Client: The target is a DUF4352 domain-containing protein from Pseudomonas, possibly just one domain of it: MNAVIKRTSFAAGNYVSAEAFANAQLEVNPFNANARLIDKVKTGRNKLDAMCITAIQRSDKNTRVSNTTTRELTFVLPADLAVGKYEVKSRDDVAFSFKNSDGKIYEGVSGEIEIEPASDENVKGRFNINIDMPDNEENIFILKGKFQVLKAG

The starting minibinder is: QDFLDFDNFTQADVESFVFFYRRRLRREDLEEAREILEDAVRDPEKRRRQASLIAVMVRRIVRESRAQ

Predicted starting complex, target first:
Amino acid sequence: MNAVIKRTSFAAGNYVSAEAFANAQLEVNPFNANARLIDKVKTGRNKLDAMCITAIQRSDKNTRVSNTTTRELTFVLPADLAVGKYEVKSRDDVAFSFKNSDGKIYEGVSGEIEIEPASDENVKGRFNINIDMPDNEENIFILKGKFQVLKAG
Amino acid sequence: QDFLDFDNFTQADVESFVFFYRRRLRREDLEEAREILEDAVRDPEKRRRQASLIAVMVRRIVRESRAQ
Repeated sequence: MNAVIKRTSFAAGNYVSAEAFANAQLEVNPFNANARLIDKVKTGRNKLDAMCITAIQRSDKNTRVSNTTTRELTFVLPADLAVGKYEVKSRDDVAFSFKNSDGKIYEGVSGEIEIEPASDENVKGRFNINIDMPDNEENIFILKGKFQVLKAG
Repeated sequence: QDFLDFDNFTQADVESFVFFYRRRLRREDLEEAREILEDAVRDPEKRRRQASLIAVMVRRIVRESRAQ
């Protein structure tokens, strides 16, 4: 319990935050990470080098005696990352996903991650991503937000 | 995806995936997905850290292969 909180604290000035925009029948709370992981990965058929950033929001639902719940945002970006816009599903080394508190993983199907200028130690950007909601109705789920995270991890 | 329950993921789950998709995916795509899933079996820490990435990668392979 205690170790989870201490292991994953963000450095000062780092953040990952998002607002959710959904139709009235969906309840999706804002996202504010309190932890992150960064991994080097290989993606796609050509084994492209990529950076995988996982932003984690851990919350203690009730009086700290209940289960801890987690939600995650995952950003996949090219390893040789440059300032600019990266469209989801346009490249094997660009992806976005959302893992909800029930453990279900939803994939970004359109939209972009924009990398902004930052110090050499940080990755900074913003995103506007349409999330795949496998439902028969006109379900809308958009995650729009911003981030700045230390590259070392 | 029916086969991607990473809480209790074992080699048996990989073999079930491969058996189910053996005639539904291109051979190279099935082998790529197999490699990803076997790596997840061998490395429980990576599996726990990267469950979402693994799911997305495998789902993309399946989706693209079946669109052919």

Consultant: Every structure and every effect on binding here comes from computation, not from experiment.

Client: The first variant swaps binder Arg60 to Tyr and Arg63 to Gln. Which binds more strongly, the variant or the starting baseline?

Consultant: The baseline is predicted to bind more strongly. The swaps take two positive charges off the binder's third helix. Neither design has a reliable placement on the target, so contacts cannot explain the difference.

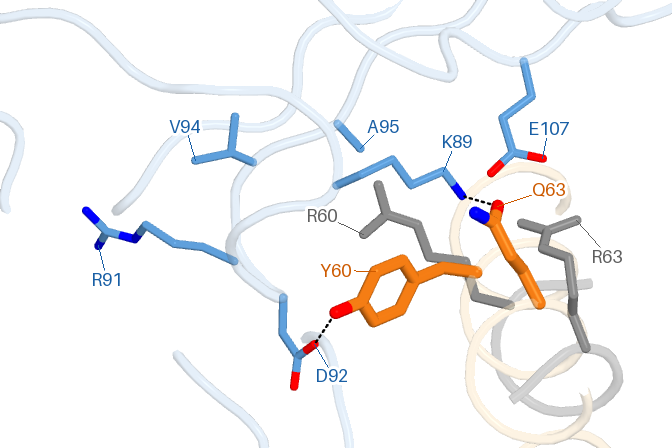
Arg60 to Tyr and Arg63 to Gln, with old side chains gray, new ones orange, and target residues including Lys89, Asp92 and Glu107 blue. In every panel, a dashed line is a polar contact in that particular model; the text goes by what most predictions agree on, which may be fewer bonds.

Client: What do you predict for Arg26 to Gln with Gln50 to Arg?

Consultant: Probably weaker engagement. In effect, a positive charge moves from a binder loop to the third helix. The binding mode stays uncertain, and neither swap can be blamed individually.

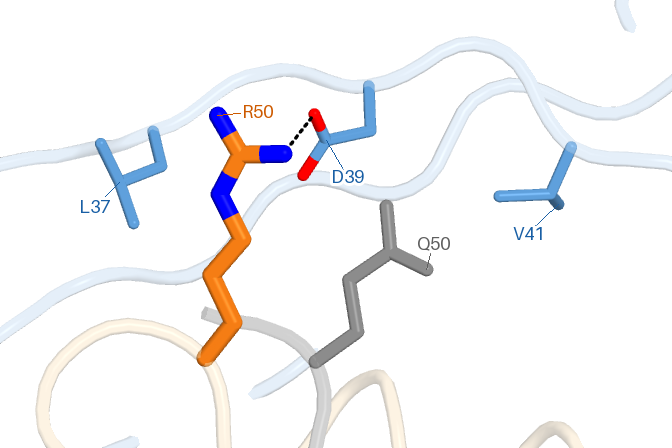
Gln50 to Arg, shown with target Leu37, Asp39 and Val41.

Client: Is Ser52 to Met with Arg60 to Leu likely to strengthen binding?

Consultant: No, it probably weakens it. Both swaps make the third helix greasier, which can help against a matching hydrophobic patch, but no dependable fit emerges here.

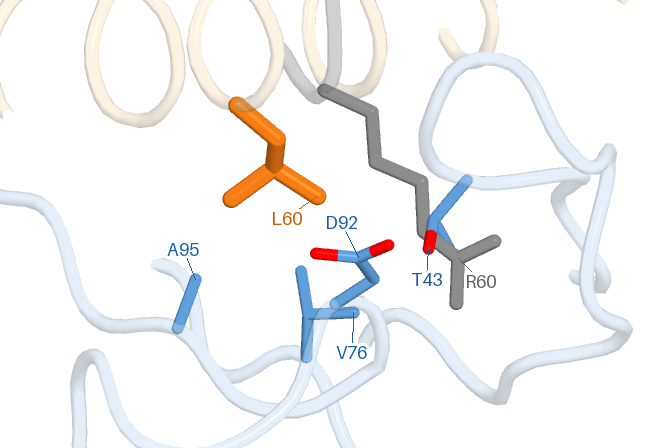
Arg60 to Leu, with the old binder overlaid on the new pose, and target Thr43, Val76, Asp92 and Ala95.

Client: True or false: Asp29 to Trp with Val56 to Tyr makes a weaker binder.

Consultant: True, it is predicted to be weaker. Large aromatic rings replace smaller side chains on the second and third helices. With the docking unresolved, I cannot say whether either ring gets in the way.

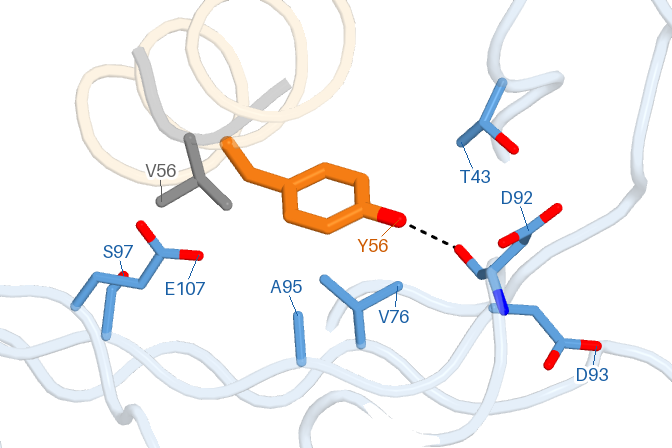
Val56 to Tyr, shown with target residues including Val76, Ala95, Ser97 and Glu107.

Client: How does Glu32 to Gln with Arg49 to Gln rank against the baseline?

Consultant: The baseline comes out stronger in the prediction. The variant neutralizes an acid on the second helix and a base on the third. Net charge is unchanged, so the individual side chains may matter more than their sum, though there are no trustworthy contacts to check.

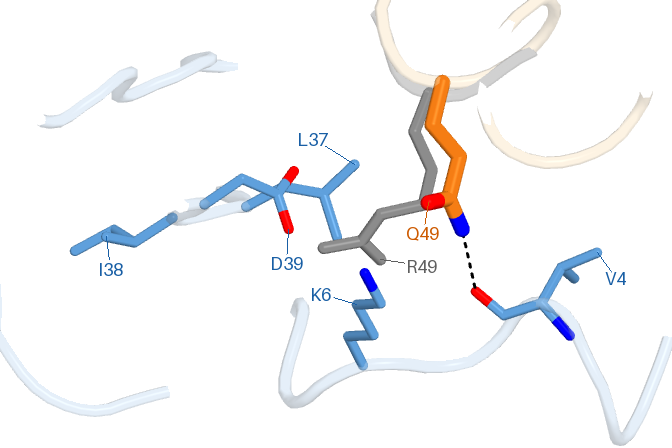
Arg49 to Gln, shown with target residues including Leu37, Ile38 and Asp39.

Client: What should I expect from Ser52 to Trp alone?

Consultant: Probably weaker engagement. A very small side chain on the third helix becomes the largest one. This position may prefer something compact, but that is a guess while the binder's placement is unsettled.

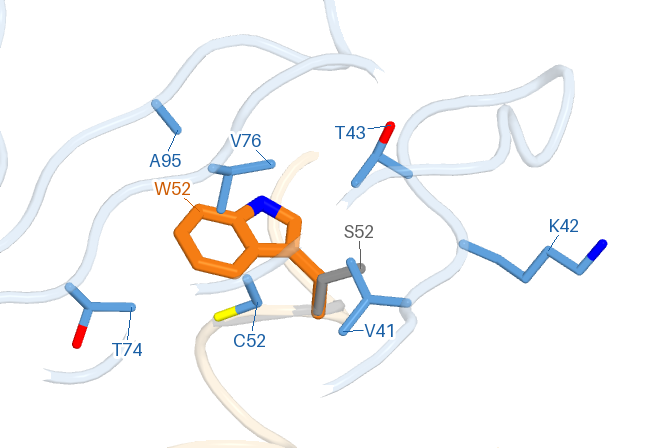
Ser52 to Trp, with the old binder overlaid on the new pose, and target residues including Val41, Thr43, Cys52 and Val76.

Client: Is Arg26 to Asp likely to improve binding?

Consultant: No, it is probably neutral, and the baseline stays. Reversing this loop residue's charge makes little computed difference, and it leaves the binding mode just as unclear.

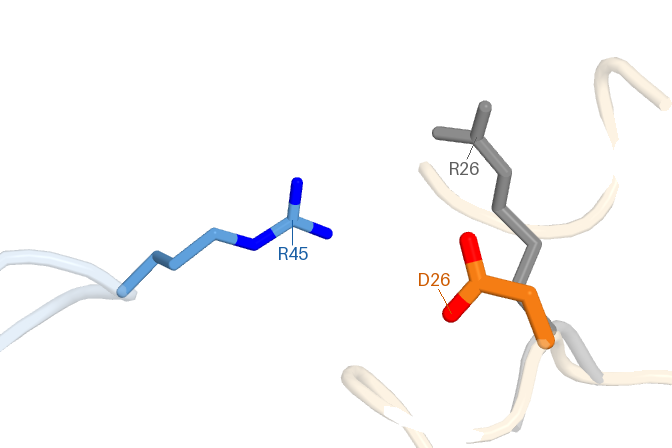
Arg26 to Asp, shown with target Arg45.

Client: True or false: Arg49 to Gln by itself weakens binding.

Consultant: True, according to the prediction. This separates it from the earlier Glu32 swap and shows that it is unfavorable alone. Glutamine is polar but lacks arginine's charge and reach, although no target partner can be assigned yet.

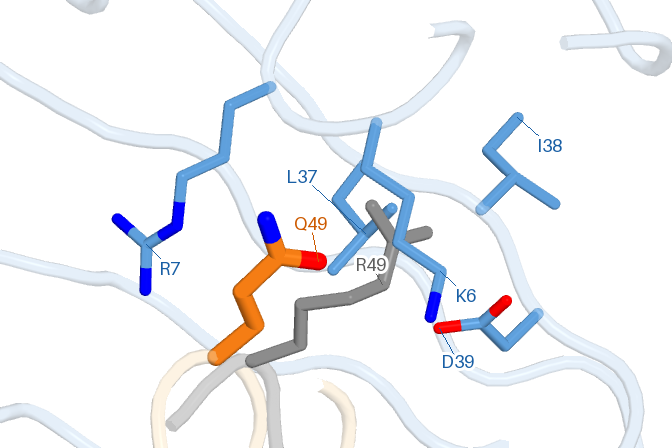
Arg49 to Gln, shown with target residues including Lys6, Leu37 and Asp39.

Client: Which binds more strongly, the Arg60 to Ser variant or the baseline?

Consultant: The baseline is expected to. Tyrosine and leucine here came with other swaps, whereas serine isolates the position. Neither structure is certain enough to show why, but arginine's length or charge seems useful.

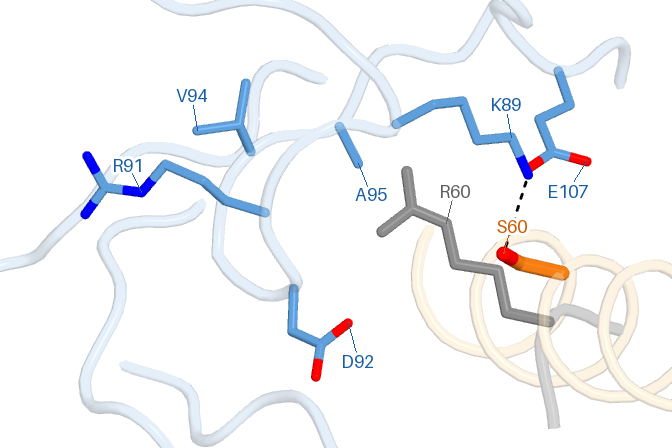
Arg60 to Ser, shown with target residues including Arg91, Asp92, Val94 and Glu107.

Client: Predict the consequence of Arg49 to Glu with Arg63 to Met.

Consultant: Probably weaker engagement. The third helix has one positive charge reversed and another removed. That fits the other losses of arginine from this helix, but again there is no credible docking to interpret.

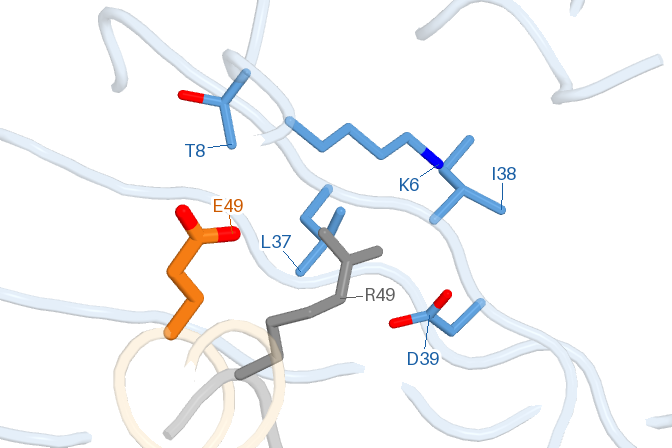
Arg49 to Glu, shown with target residues including Lys6, Leu37 and Asp39.

Client: Is Leu53 to Phe likely to strengthen binding?

Consultant: Yes, likely, and this variant becomes the baseline. The binder now takes a well-defined position, with Phe53 on its third helix resting against target Val41, Thr43, Cys52 and Val76. These strand residues form a largely nonpolar patch. I infer that the broad, rigid ring covers it better than leucine can, anchoring the helix.

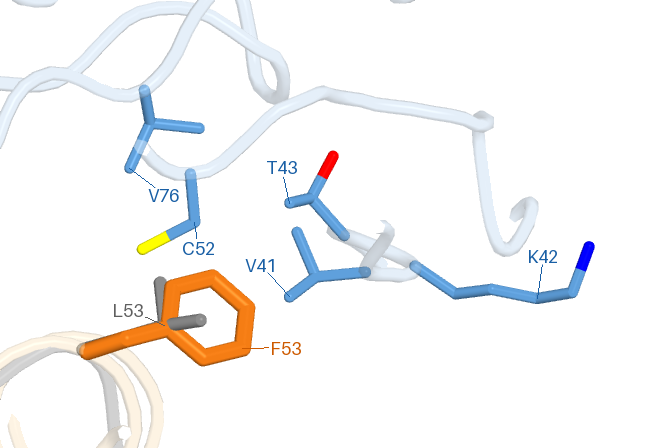
Leu53 to Phe, shown with target Val41, Lys42, Thr43, Cys52 and Val76.

Client: True or false: adding Arg49 to Gln and Val56 to Leu weakens binding.

Consultant: True, predicted binding becomes far weaker. In the baseline, binder Arg49 lies against target Leu37 and forms a salt bridge with Asp39, while binder Val56 touches target Glu107. The variant loses that defined arrangement altogether. Glutamine cannot keep the salt bridge, which may also explain its earlier showing, but the bulkier leucine could contribute too.

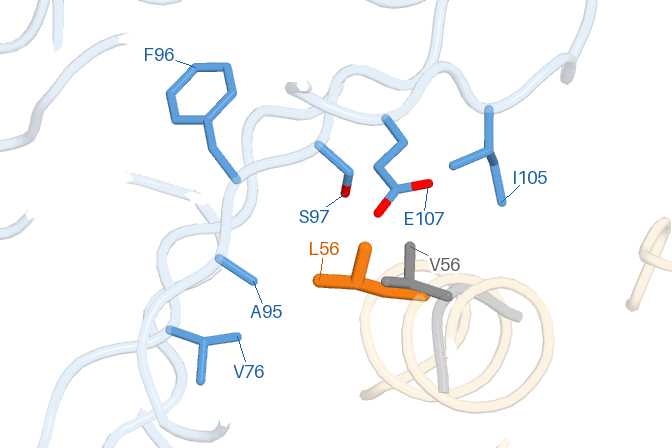
Val56 to Leu, shown with target residues including Ala95, Ser97, Ile105 and Glu107.

Client: Rank Glu64 to Arg against the baseline.

Consultant: The variant appears stronger in the prediction and is carried forward. Binder Glu64, late in the third helix, sits close to target Asp92, acid beside acid. Arginine removes that repulsion, though it lands near a like charge itself, target Arg45.

Elsewhere, binder Arg60 gains a hydrogen bond to the target's Val88 backbone and contact with Ala95, and binder Glu28 settles against target Arg45. Binder Arg59 loses its salt bridge to target Glu107. Relief near Asp92 and these adjustments plausibly outweigh the costs.

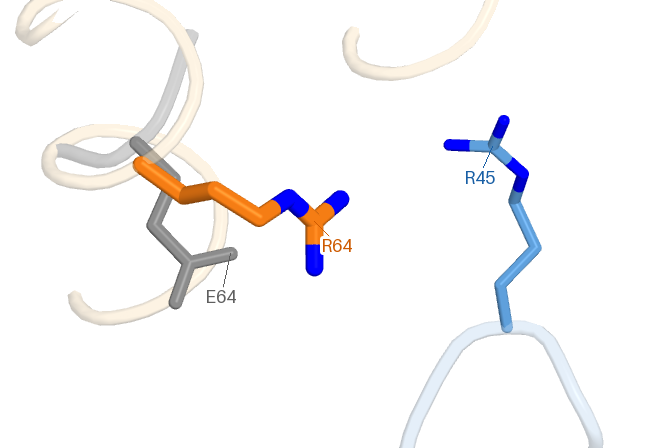
Glu64 to Arg, shown with target Arg45.

Client: What does Gln50 to Phe do to engagement?

Consultant: It probably makes it far weaker. Binder Gln50 lies against target Asp39, and the ring keeps that contact while also reaching target Val41 and Cys52. The added contact does not explain the drop. Perhaps the ring shields Asp39 from water or crowds the patch that binder Phe53 already uses.

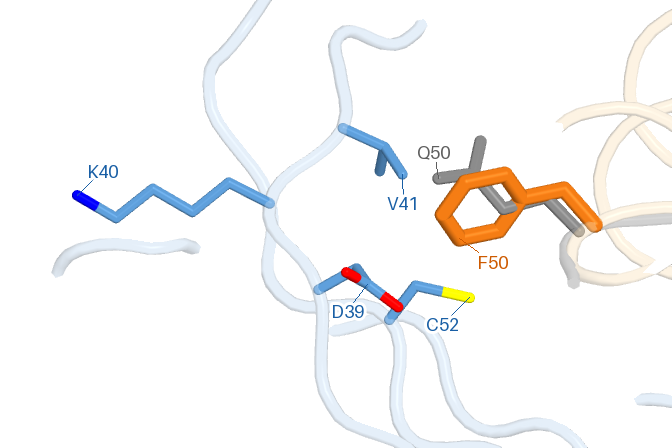
Gln50 to Phe, shown with target Asp39, Lys40, Val41 and Cys52.

Client: Is Arg49 to Lys with Arg60 to Gln likely to help?

Consultant: No, it probably weakens binding greatly. In the baseline, binder Arg49 holds target Leu37 and Asp39. Binder Arg60 hydrogen-bonds to the target backbone at Val88, Arg91 and Val94, touches Ala95 and pairs with Glu107. After the swaps, the binder has no convincing placement.

Lysine keeps the charge, but neither replacement has arginine's flat guanidinium group, which can donate several hydrogen bonds at once. That may be what is missing, though I cannot divide the loss between the swaps.

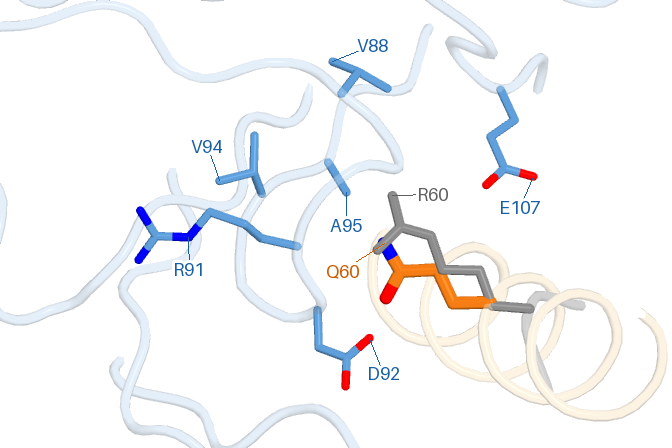
Arg60 to Gln, shown with target Val88, Arg91, Asp92, Val94, Ala95 and Glu107.

Client: True or false: Arg22 to Glu with Met57 to Glu makes a weaker binder.

Consultant: False, it is predicted to be stronger, and both swaps join the baseline. Binder position 22, on the first helix, has no lasting target contact either way. On the third helix, Met57 only leans on target Thr43. Glu57 keeps that contact and adds hydrogen bonds to Thr43 and the backbone of target Gly44, so an acceptor seems to suit the spot where this strand turns into a loop.

Salt bridges also form from binder Glu32 to target Lys47 and from binder Arg59 to target Glu107. Binder Arg60 gains contact with target Asp92 but lets go of Val88, and binder Glu28 leaves target Arg45. Glu57 offers the most direct explanation, but it is not tested apart from Glu22.

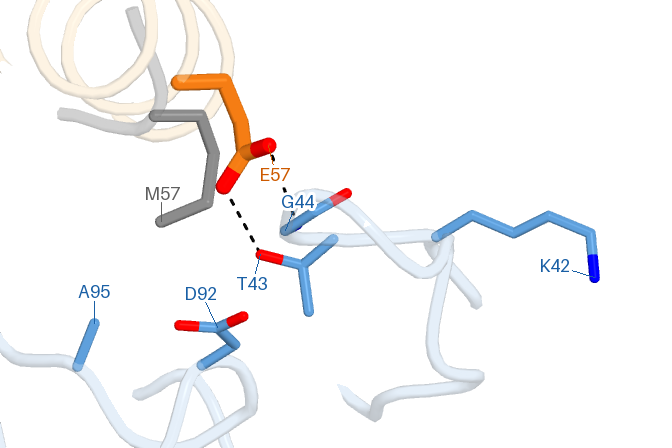
Met57 to Glu, shown with target residues including Lys42, Thr43 and Gly44.

Client: Which is stronger, the Phe6 to Met variant or the baseline?

Consultant: Neither; they look equivalent in the prediction, so Phe6 stays. This binder loop position makes no persistent contact with the target as either residue, which may be why exchanging hydrophobic side chains matters so little.

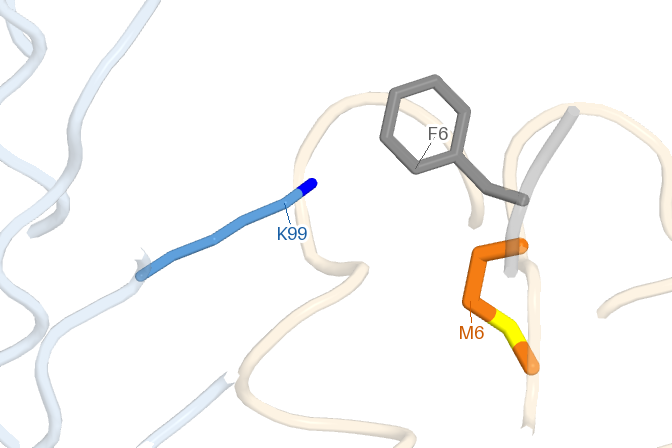
Phe6 to Met, shown with target Lys99.

Client: What do you predict for Phe53 to Ile?

Consultant: Probably weaker engagement. Isoleucine still reaches target Val41 and Cys52 but no longer covers Thr43 or Val76. Binder Arg49 also slips off target Leu37, and binder Gln50 off target Asp39. Binder Glu32 leaves target Lys47, while new contacts appear with target Arg45, Ile105 and the Val88 backbone, apparently without compensating. Together with the original leucine, this suggests that the patch needs a ring's breadth as well as hydrophobicity.

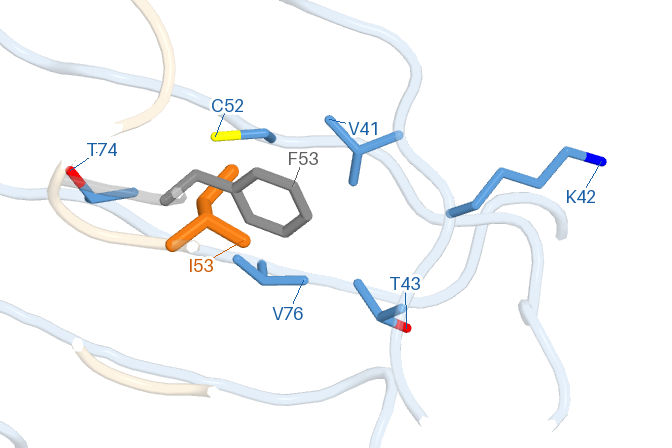
Phe53 to Ile, shown with target residues including Val41, Thr43, Cys52 and Val76.

Client: Is Phe6 to Tyr with Phe9 to Leu likely to strengthen binding?

Consultant: Yes, likely, and both are kept. Neither loop position holds on to the target before or after, but neighboring binder Asp7 gains a salt bridge with target Lys99. The swaps may reposition the loop to present that acid. This is an indirect explanation, and it cannot credit either swap alone.

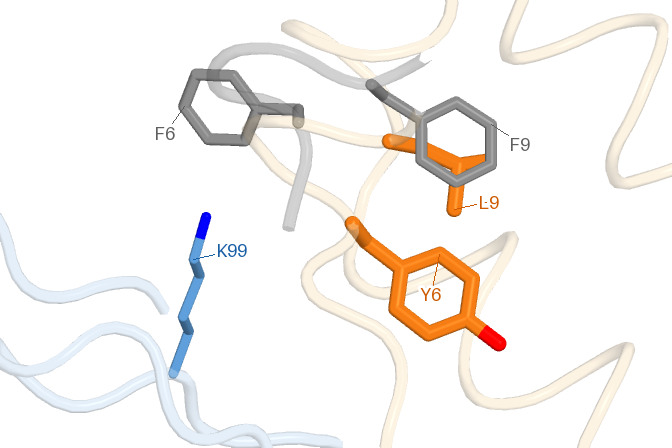
Phe6 to Tyr and Phe9 to Leu, shown with target Lys99.

Client: Which design is best overall?

Consultant: That last variant, which carries Phe6 to Tyr, Phe9 to Leu, Arg22 to Glu, Leu53 to Phe, Met57 to Glu and Glu64 to Arg. It is predicted to bind far better than the start, with a confidently modelled interface.

Its sequence is: QDFLDYDNLTQADVESFVFFYERRLRREDLEEAREILEDAVRDPEKRRRQASFIAVEVRRIVRRSRAQ

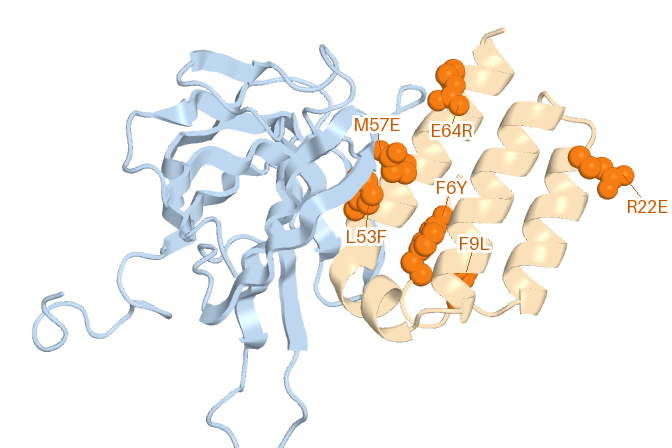
The whole final complex, with the target pale blue, the binder pale orange, and side chains that differ from the start as orange spheres.

Client: So what does this target want from a binder?

Consultant: The predictions favor a helix laid across the target's strands, with phenylalanine at binder position 53 covering target Val41, Thr43, Cys52 and Val76. Compact binder residues sit nearby, Ser52 against target Ile105 and Val56 against target Glu107.

Around that anchor they favor polar side chains. Binder Arg49 pairs with target Asp39, which binder Gln50 also touches. Binder Glu57 hydrogen-bonds to target Thr43 and the Gly44 backbone, and binder Arg60 ends up bonded to target Thr43 and the Asp92 backbone. Binder Arg59 and Arg63 both pair with target Glu107. At the edges, binder Asp7, Asp29 and Glu32 meet target Lys99, Arg45 and Lys47, respectively.

The predictions argue against replacing Arg49 or Arg60, using leucine or isoleucine at 53, adding a large ring at 50 or 52, or placing an acid at 64 beside target Asp92. Some like-charge pairs appear tolerable, since binder Arg63 remains near target Lys89 and binder Arg64 near target Arg45. Overall, they favor one well-fitted aromatic anchor ringed by matching charges and hydrogen bonds.